The starting design was a 63-residue minibinder that laid three strands across a mostly helical patch of bacterial adenylate kinase.

Target sequence: MQLILLGLPGAGKGTQAQLLAQQLGLLHISTGDMFREAVAEGTELGKRAQEFMAAGALVPDEVTIGMLLARIARPDAAEGIMLDGFPRTIPQAEALDAALAAQGRGIDAVLYIQVPEELLMARLTGRWSCTGAGCGAIYHELTNPPAVAGKCDKCGEALSQRADDRPETVTNRLATNRAWTEALAEFYGKQAKLHGIDGTGAPADVTSRLLAALEAVSAQSGKA

Starting binder sequence: QIEILLVVYLIYKNEKGNYVQILVIVYKDPDGKEKVSADLGVGSKKEEVIKRLYDAYKRFLNQ

Structure prediction before any mutation:
Amino acid sequence: MQLILLGLPGAGKGTQAQLLAQQLGLLHISTGDMFREAVAEGTELGKRAQEFMAAGALVPDEVTIGMLLARIARPDAAEGIMLDGFPRTIPQAEALDAALAAQGRGIDAVLYIQVPEELLMARLTGRWSCTGAGCGAIYHELTNPPAVAGKCDKCGEALSQRADDRPETVTNRLATNRAWTEALAEFYGKQAKLHGIDGTGAPADVTSRLLAALEAVSAQSGKA
Amino acid sequence: QIEILLVVYLIYKNEKGNYVQILVIVYKDPDGKEKVSADLGVGSKKEEVIKRLYDAYKRFLNQ
Repeated sequence: MQLILLGLPGAGKGTQAQLLAQQLGLLHISTGDMFREAVAEGTELGKRAQEFMAAGALVPDEVTIGMLLARIARPDAAEGIMLDGFPRTIPQAEALDAALAAQGRGIDAVLYIQVPEELLMARLTGRWSCTGAGCGAIYHELTNPPAVAGKCDKCGEALSQRADDRPETVTNRLATNRAWTEALAEFYGKQAKLHGIDGTGAPADVTSRLLAALEAVSAQSGKA
Repeated sequence: QIEILLVVYLIYKNEKGNYVQILVIVYKDPDGKEKVSADLGVGSKKEEVIKRLYDAYKRFLNQ
């Protein structure tokens, strides 16, 4: 089973991808982990990607596509995959489809975790991280607030908001990510592979909705 | 003794109008360890990129 998770920033895509992959016995392939793995192995594509990242540049699509093709070609990816953060462009989606087809495989479902933008805004702008070295605690103003405003419950150090999570930046992040996310949703929707999932409520409820959608997909494939 | 497990390639025209080749070879090295070799070429002419693909595969076979 080959799955893609789509969702705007703040939709909980990464958390759900990890949980679903673990429960279904799928290989979770995130863009970040794929890059780190290729760099650690010292592959030619990993070295090229590292050069772009070190220069503060975007990694070209062809490098990202090459790294993904190399990753999904490995035997441990043969039993099923959960893609998180890829594809992000139509050329990437077309290359992914072509690479899977060469192995007699295809994307079985694209799960689009949908959250209203005002809730995404609240989730992203309300997130605060501990500045204490080695602490790593994360808080949220609405759902997991600290006992004392601006202070970490664990170590007492100040809390800081990521630059990406500031309101002025979040609006641009949502708009940019919306454009390409909707293009991919349309691309896979035309293939009858897109499943919209209500991403509101508790994370466990979202997981249950995702699992229910996959049961429906498996029942349809099992009839064929 | 290298054992080739899978060869995957892709040739396409990118949004800048250049041709791209990607060659991926999954193999076992003489110690039986699974390895991946990958080659990426970009060029303005399709024939040039196809030649780079074949040359990369030939270099892999002759190592």

Nothing was tested at the bench: all structures and effects on binding were computed predictions.

At the centre, binder L10, I22 and V24 covered a hydrophobic surface formed by target I65, G66, L69, A70 and A95. On one side, binder L6, V26, E34 and V36 gathered around target A73, R74 and P75. On the other, binder A38 and L40 rested on target L45, with L40 also reaching target R48, E62 and V63.

## Mutant 1: L6R+D31K

When L6R+D31K was introduced, the prediction was far looser binding than for the starting design, the first baseline. Binder L6, on strand 1, had rested on target A73, while loop residue D31 had no lasting contact. The mutant could not be placed reliably on the target, so its contacts offered no explanation.

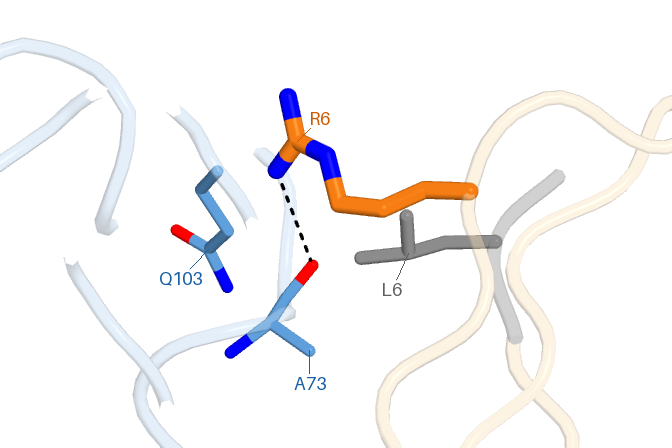
L6R beside target A73 and Q103, with the old side chain gray, the new one orange and target residues blue. In every panel, a dashed line is a polar contact in that particular model; the description keeps to bonds found in a majority of the models.

## Mutant 2: V36W

The complex bearing V36W was predicted to be much looser than the baseline. Binder V36, on strand 3, had fitted against target A70 and R74, and no dependable arrangement emerged with tryptophan. The indole was probably too large for the space.

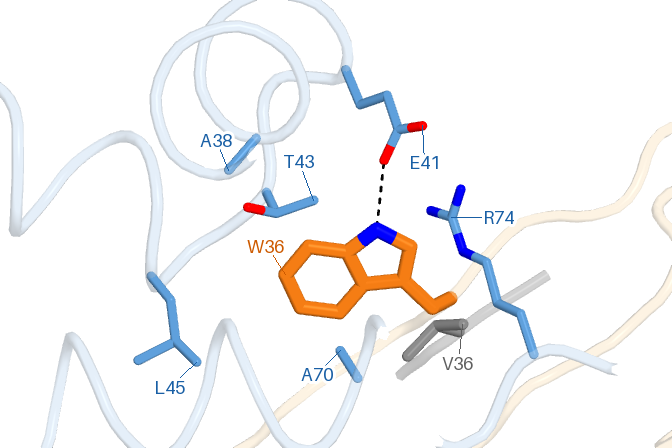
V36W among target T43, L45, A70 and R74.

## Mutant 3: D39S+V42I

Introduced into the baseline, D39S+V42I produced a gain in predicted binding. On strand 3, binder D39 had lacked a stable partner, whereas serine grazed target E44. The longer I42 turned a marginal contact with target E62 into packing, and binder Y12 settled onto target I65. Better packing or less negative charge near an acidic surface could have helped. Both mutations were carried forward.

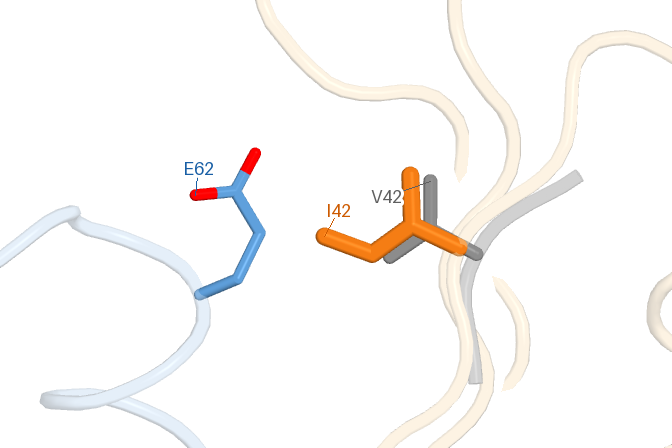
V42I next to target E62.

## Mutant 4: V20Y+E34N

Grafting V20Y+E34N onto the baseline loosened its modelled grip. On strand 2, tyrosine kept valine's packing against target E62 and added a hydrogen bond, but binder I42 lost its hold there. On strand 3, N34 only brushed target P75, where glutamate had packed. These losses may have outweighed the new bond.

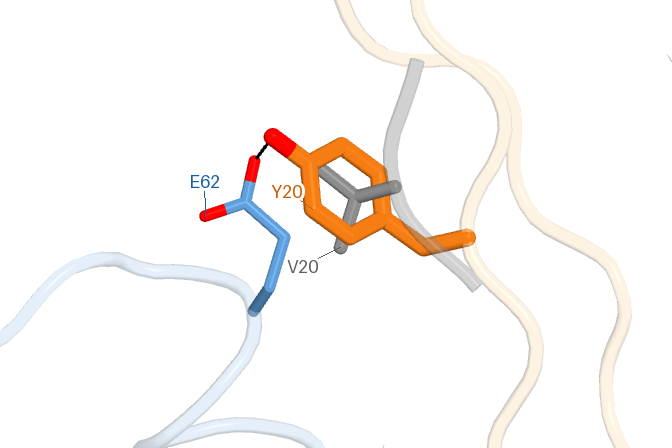
V20Y next to target E62.

## Mutant 5: L6N+L40N

Next came L6N+L40N, which helped predicted binding. Binder L6, by then lying against target Q103, gave way to an asparagine that hydrogen-bonded to the backbone of target A73. N40 kept leucine's contact with target L45, dropped E62 and V63, and hydrogen-bonded to R48.

Nearby, binder V8 and V26 gained packing on target A73 and R74 respectively, and binder E34 formed a salt bridge with R74, although binder V36 left target A70. This comparison alone could not apportion the credit. The pair joined the baseline.

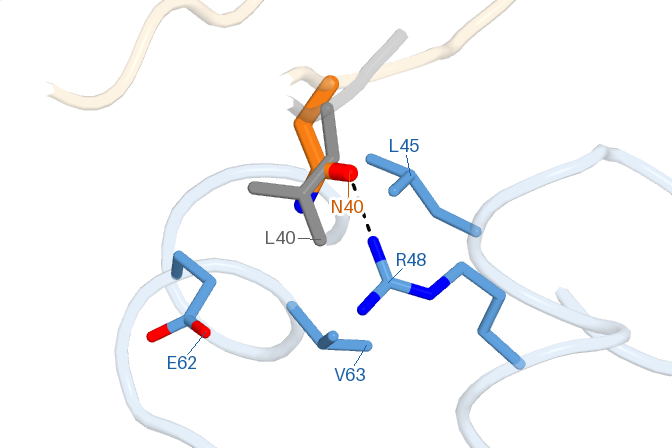
L40N among target L45, R48, E62 and V63.

## Mutant 6: E15F+V20M

With E15F+V20M, computed binding went sharply down. Binder loop residue E15 had leaned on target P91, but phenylalanine found no lasting partner. Methionine still met target E62, while binder I42 lost that contact. As with tyrosine, a large residue at position 20 may have crowded I42, though the loop mutation could also have mattered.

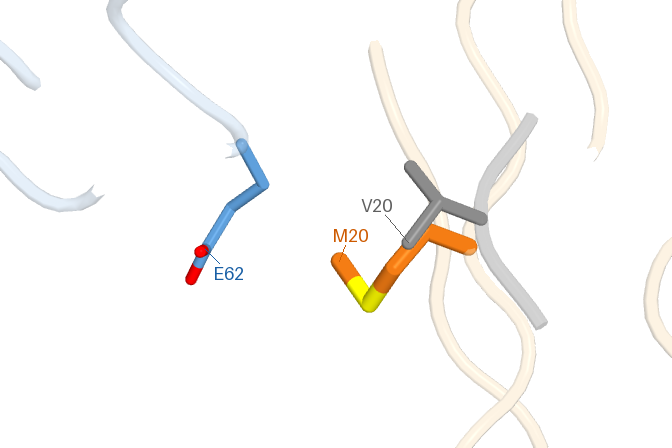
V20M beside target E62.

## Mutant 7: V24Y

When V24Y was introduced, the model showed far looser binding. Binder V24, on strand 2, had sat on target L69 and A70, and the mutant had no trustworthy placement. This central hydrophobic spot probably lacked room for a ring with a polar tip.

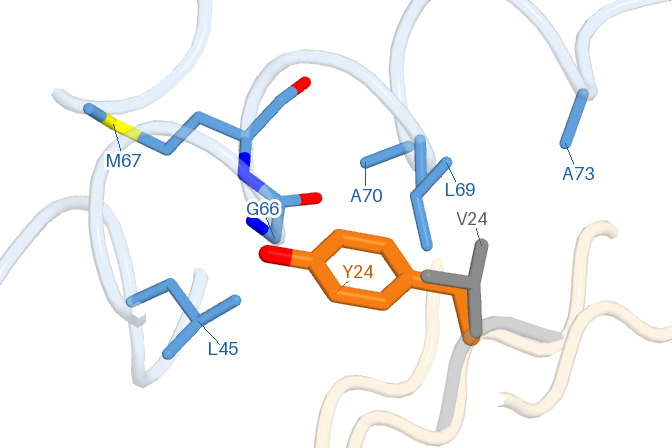
V24Y laid onto the baseline's pose, near target G66, L69, A70 and A73.

## Mutant 8: S39F

The complex bearing S39F was expected to be far looser than the baseline. Binder S39 had come to rest against target E44, whereas phenylalanine made no persistent contact. Binder V36 regained target A70, but the backbone hydrogen bond between binder A38 and target L45 disappeared, as did I42's packing on target E62. The bulky ring may have shifted strand 3.

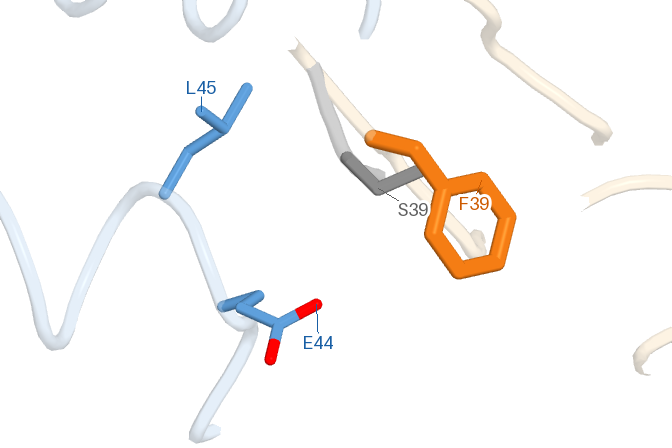
S39F beside target E44 and L45.

## Mutant 9: E34K+A38L

Introduced into the baseline, E34K+A38L produced a large loss in predicted binding. Binder E34 had paired with target R74, and binder A38 had nestled against target T43 and L45. The mutant's position was uncertain. Repulsion between lysine and R74 was a plausible cause, as was crowding by leucine where the backbones ran close.

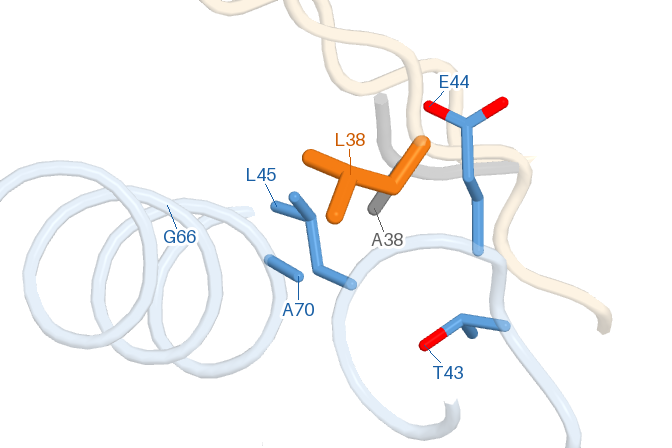
A38L overlaid on the baseline's pose, near target T43, E44 and L45.

## Mutant 10: V8S+E34W

Grafting V8S+E34W onto the baseline greatly loosened its predicted grip, leaving no well-defined complex. Serine removed a hydrophobic group from strand 1 that had covered target A73, and tryptophan could not replace the salt bridge to target R74. Either might have been responsible.

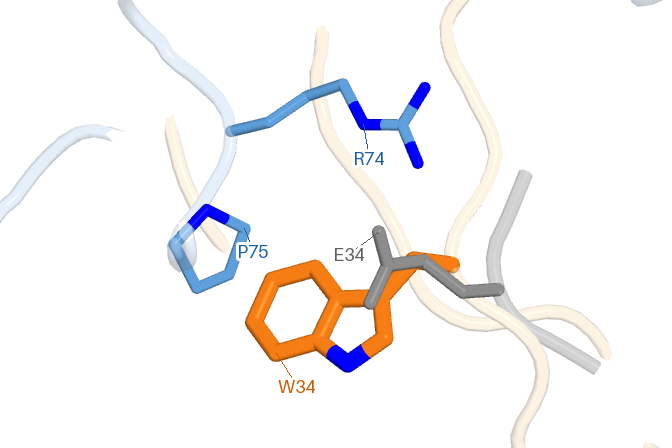
E34W beside target R74 and P75.

## Mutant 11: N6R+E15S

As for N6R+E15S, it hurt modelled binding. Arginine kept the hydrogen bond to the backbone of target A73 and added packing there, while S15 gave up target P91. Binder V26 lost target R74 as binder V36 recovered target A70. Arginine could evidently be accommodated at position 6, so the cost may have come partly from the loop.

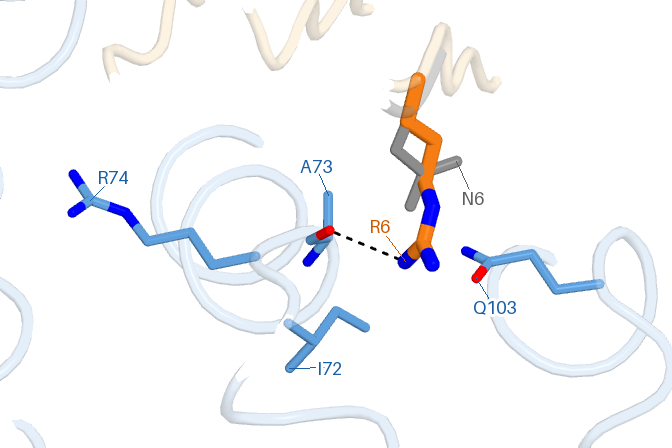
N6R among target I72, A73, R74 and Q103.

## Mutant 12: Y12N

With Y12N, predicted binding fell steeply. Binder Y12, on strand 1, had covered target I65, but asparagine only skimmed target P91 and A95. Binder E15 also ended up near the similarly charged target D61. Lost hydrophobic cover, perhaps compounded by repulsion, was the likely cause.

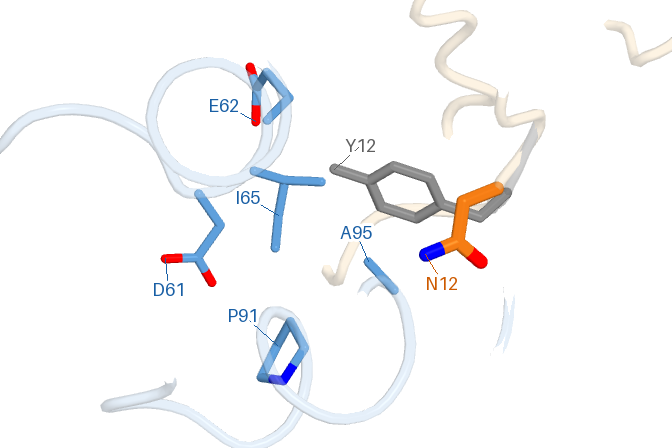
Y12N among target D61, I65, P91 and A95.

## Mutant 13: N40L

When N40L was introduced, the prediction was tighter binding. The restored leucine packed against target L45, R48, E62 and V63, at the expense of asparagine's hydrogen bond to R48 and binder A38's backbone bond to L45. Binder N14 gained a hydrogen bond to target E62, and binder V36 returned to target A70.

Broad nonpolar packing apparently suited this site better. The mutant became the baseline, and since it differed from mutant 3 only by L6N, the advantage over that design belonged to N6.

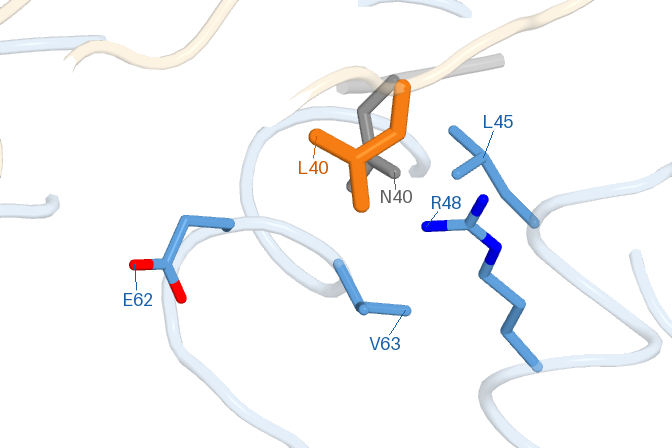
N40L among target L45, R48, E62 and V63.

## Mutant 14: V20I+I42T

The complex bearing V20I+I42T was predicted to be about as tight as the baseline, which was retained. Isoleucine preserved valine's packing on target E62, while T42 and binder N14 lost their contacts with it. Either those contacts were dispensable or I20 compensated, a reason for caution in blaming earlier losses on I42.

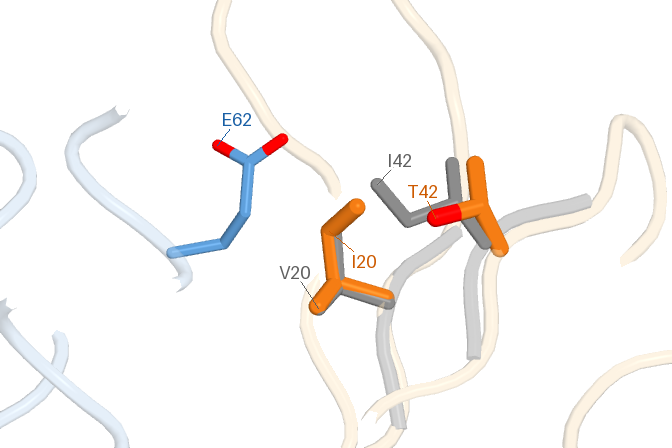
V20I+I42T around target E62.

## Mutant 15: V20N+E34L

Introduced into the baseline, V20N+E34L produced a heavy loss in computed binding. Leucine still met target P75 but could not form the salt bridge with R74. N20 scarcely reached target E62, from which binder N14 and I42 detached, and binder V8 left target Q103. Weakening at either flank could have explained the result.

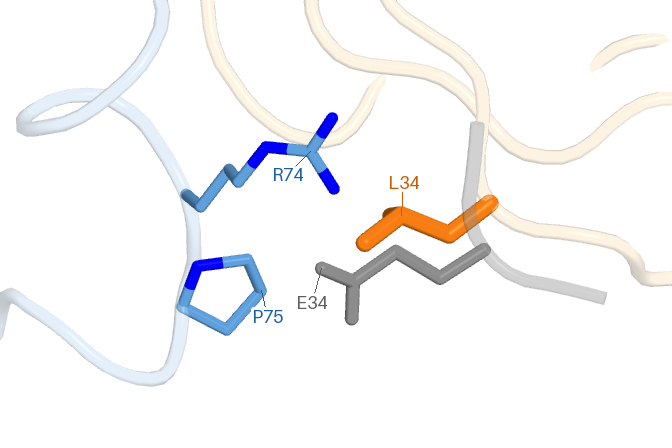
E34L beside target R74 and P75.

## Mutant 16: L10V+L40R

Grafting L10V+L40R onto the baseline severely loosened its modelled grip. On strand 1, the shorter V10 kept target L69 and A95 but missed A98. R40 replaced leucine's packing with a positive charge near target R48, probably a repulsive pairing. Binder N14 and V20 also lost target E62, though binder I22 picked it up, and binder E15 approached target D61.

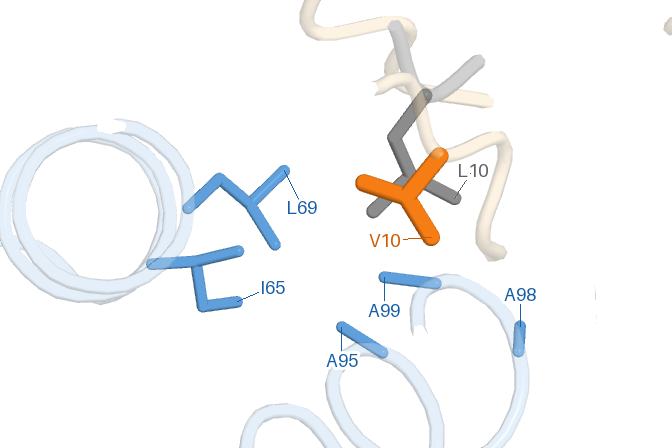
L10V among target I65, L69, A95 and A98.

## Mutant 17: L5R+L10V

Next came L5R+L10V, which greatly hurt predicted binding. Binder L5, on strand 1, had only grazed target P75, and arginine held no contact. V10 kept target L69 but lost A95 and A98, while binder L40 slipped off target R48. Two large losses involving L10V suggested that leucine's reach mattered, although that mutation was never tried alone.

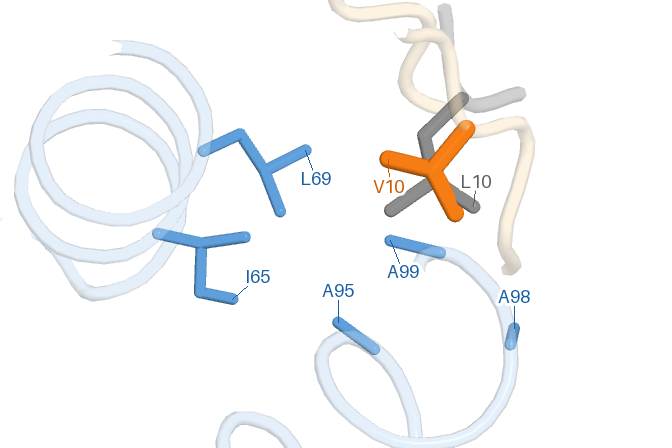
L10V facing target L69, A95, A98 and A99.

## The resulting design and what the target favored

The best design was mutant 13, carrying L6N+D39S+V42I. It was predicted to bind far better than the start, with a confidently modelled interface.

Final binder sequence: QIEILNVVYLIYKNEKGNYVQILVIVYKDPDGKEKVSASLGIGSKKEEVIKRLYDAYKRFLNQ

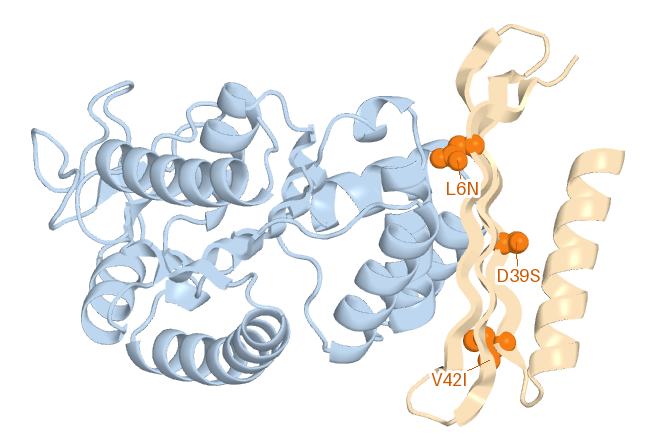
The whole final complex, with the target pale blue, the binder pale orange and side chains differing from the start as orange spheres.

The predictions favored a closely fitted hydrophobic centre: binder L10, I22, V24 and V36 over the target helix from I65 to A70, with tyrosine retained at binder position 12 and leucine at 40 against target L45 and V63. At the edge they favored specific polar partners, with binder N6 bonding to the backbone of target A73 and binder E34 pairing with target R74. Valine or isoleucine suited binder position 20, and the best design kept binder V8, E15 and a small A38. Support for these last four positions, and for L10 and E34, came only from paired mutations, and I22 was never varied.

The predictions disfavored large aromatics at binder positions 24, 36 and 39, and a short polar residue at 12. Less directly, they argued against shortening L10 or placing positive charge opposite target R48 or R74.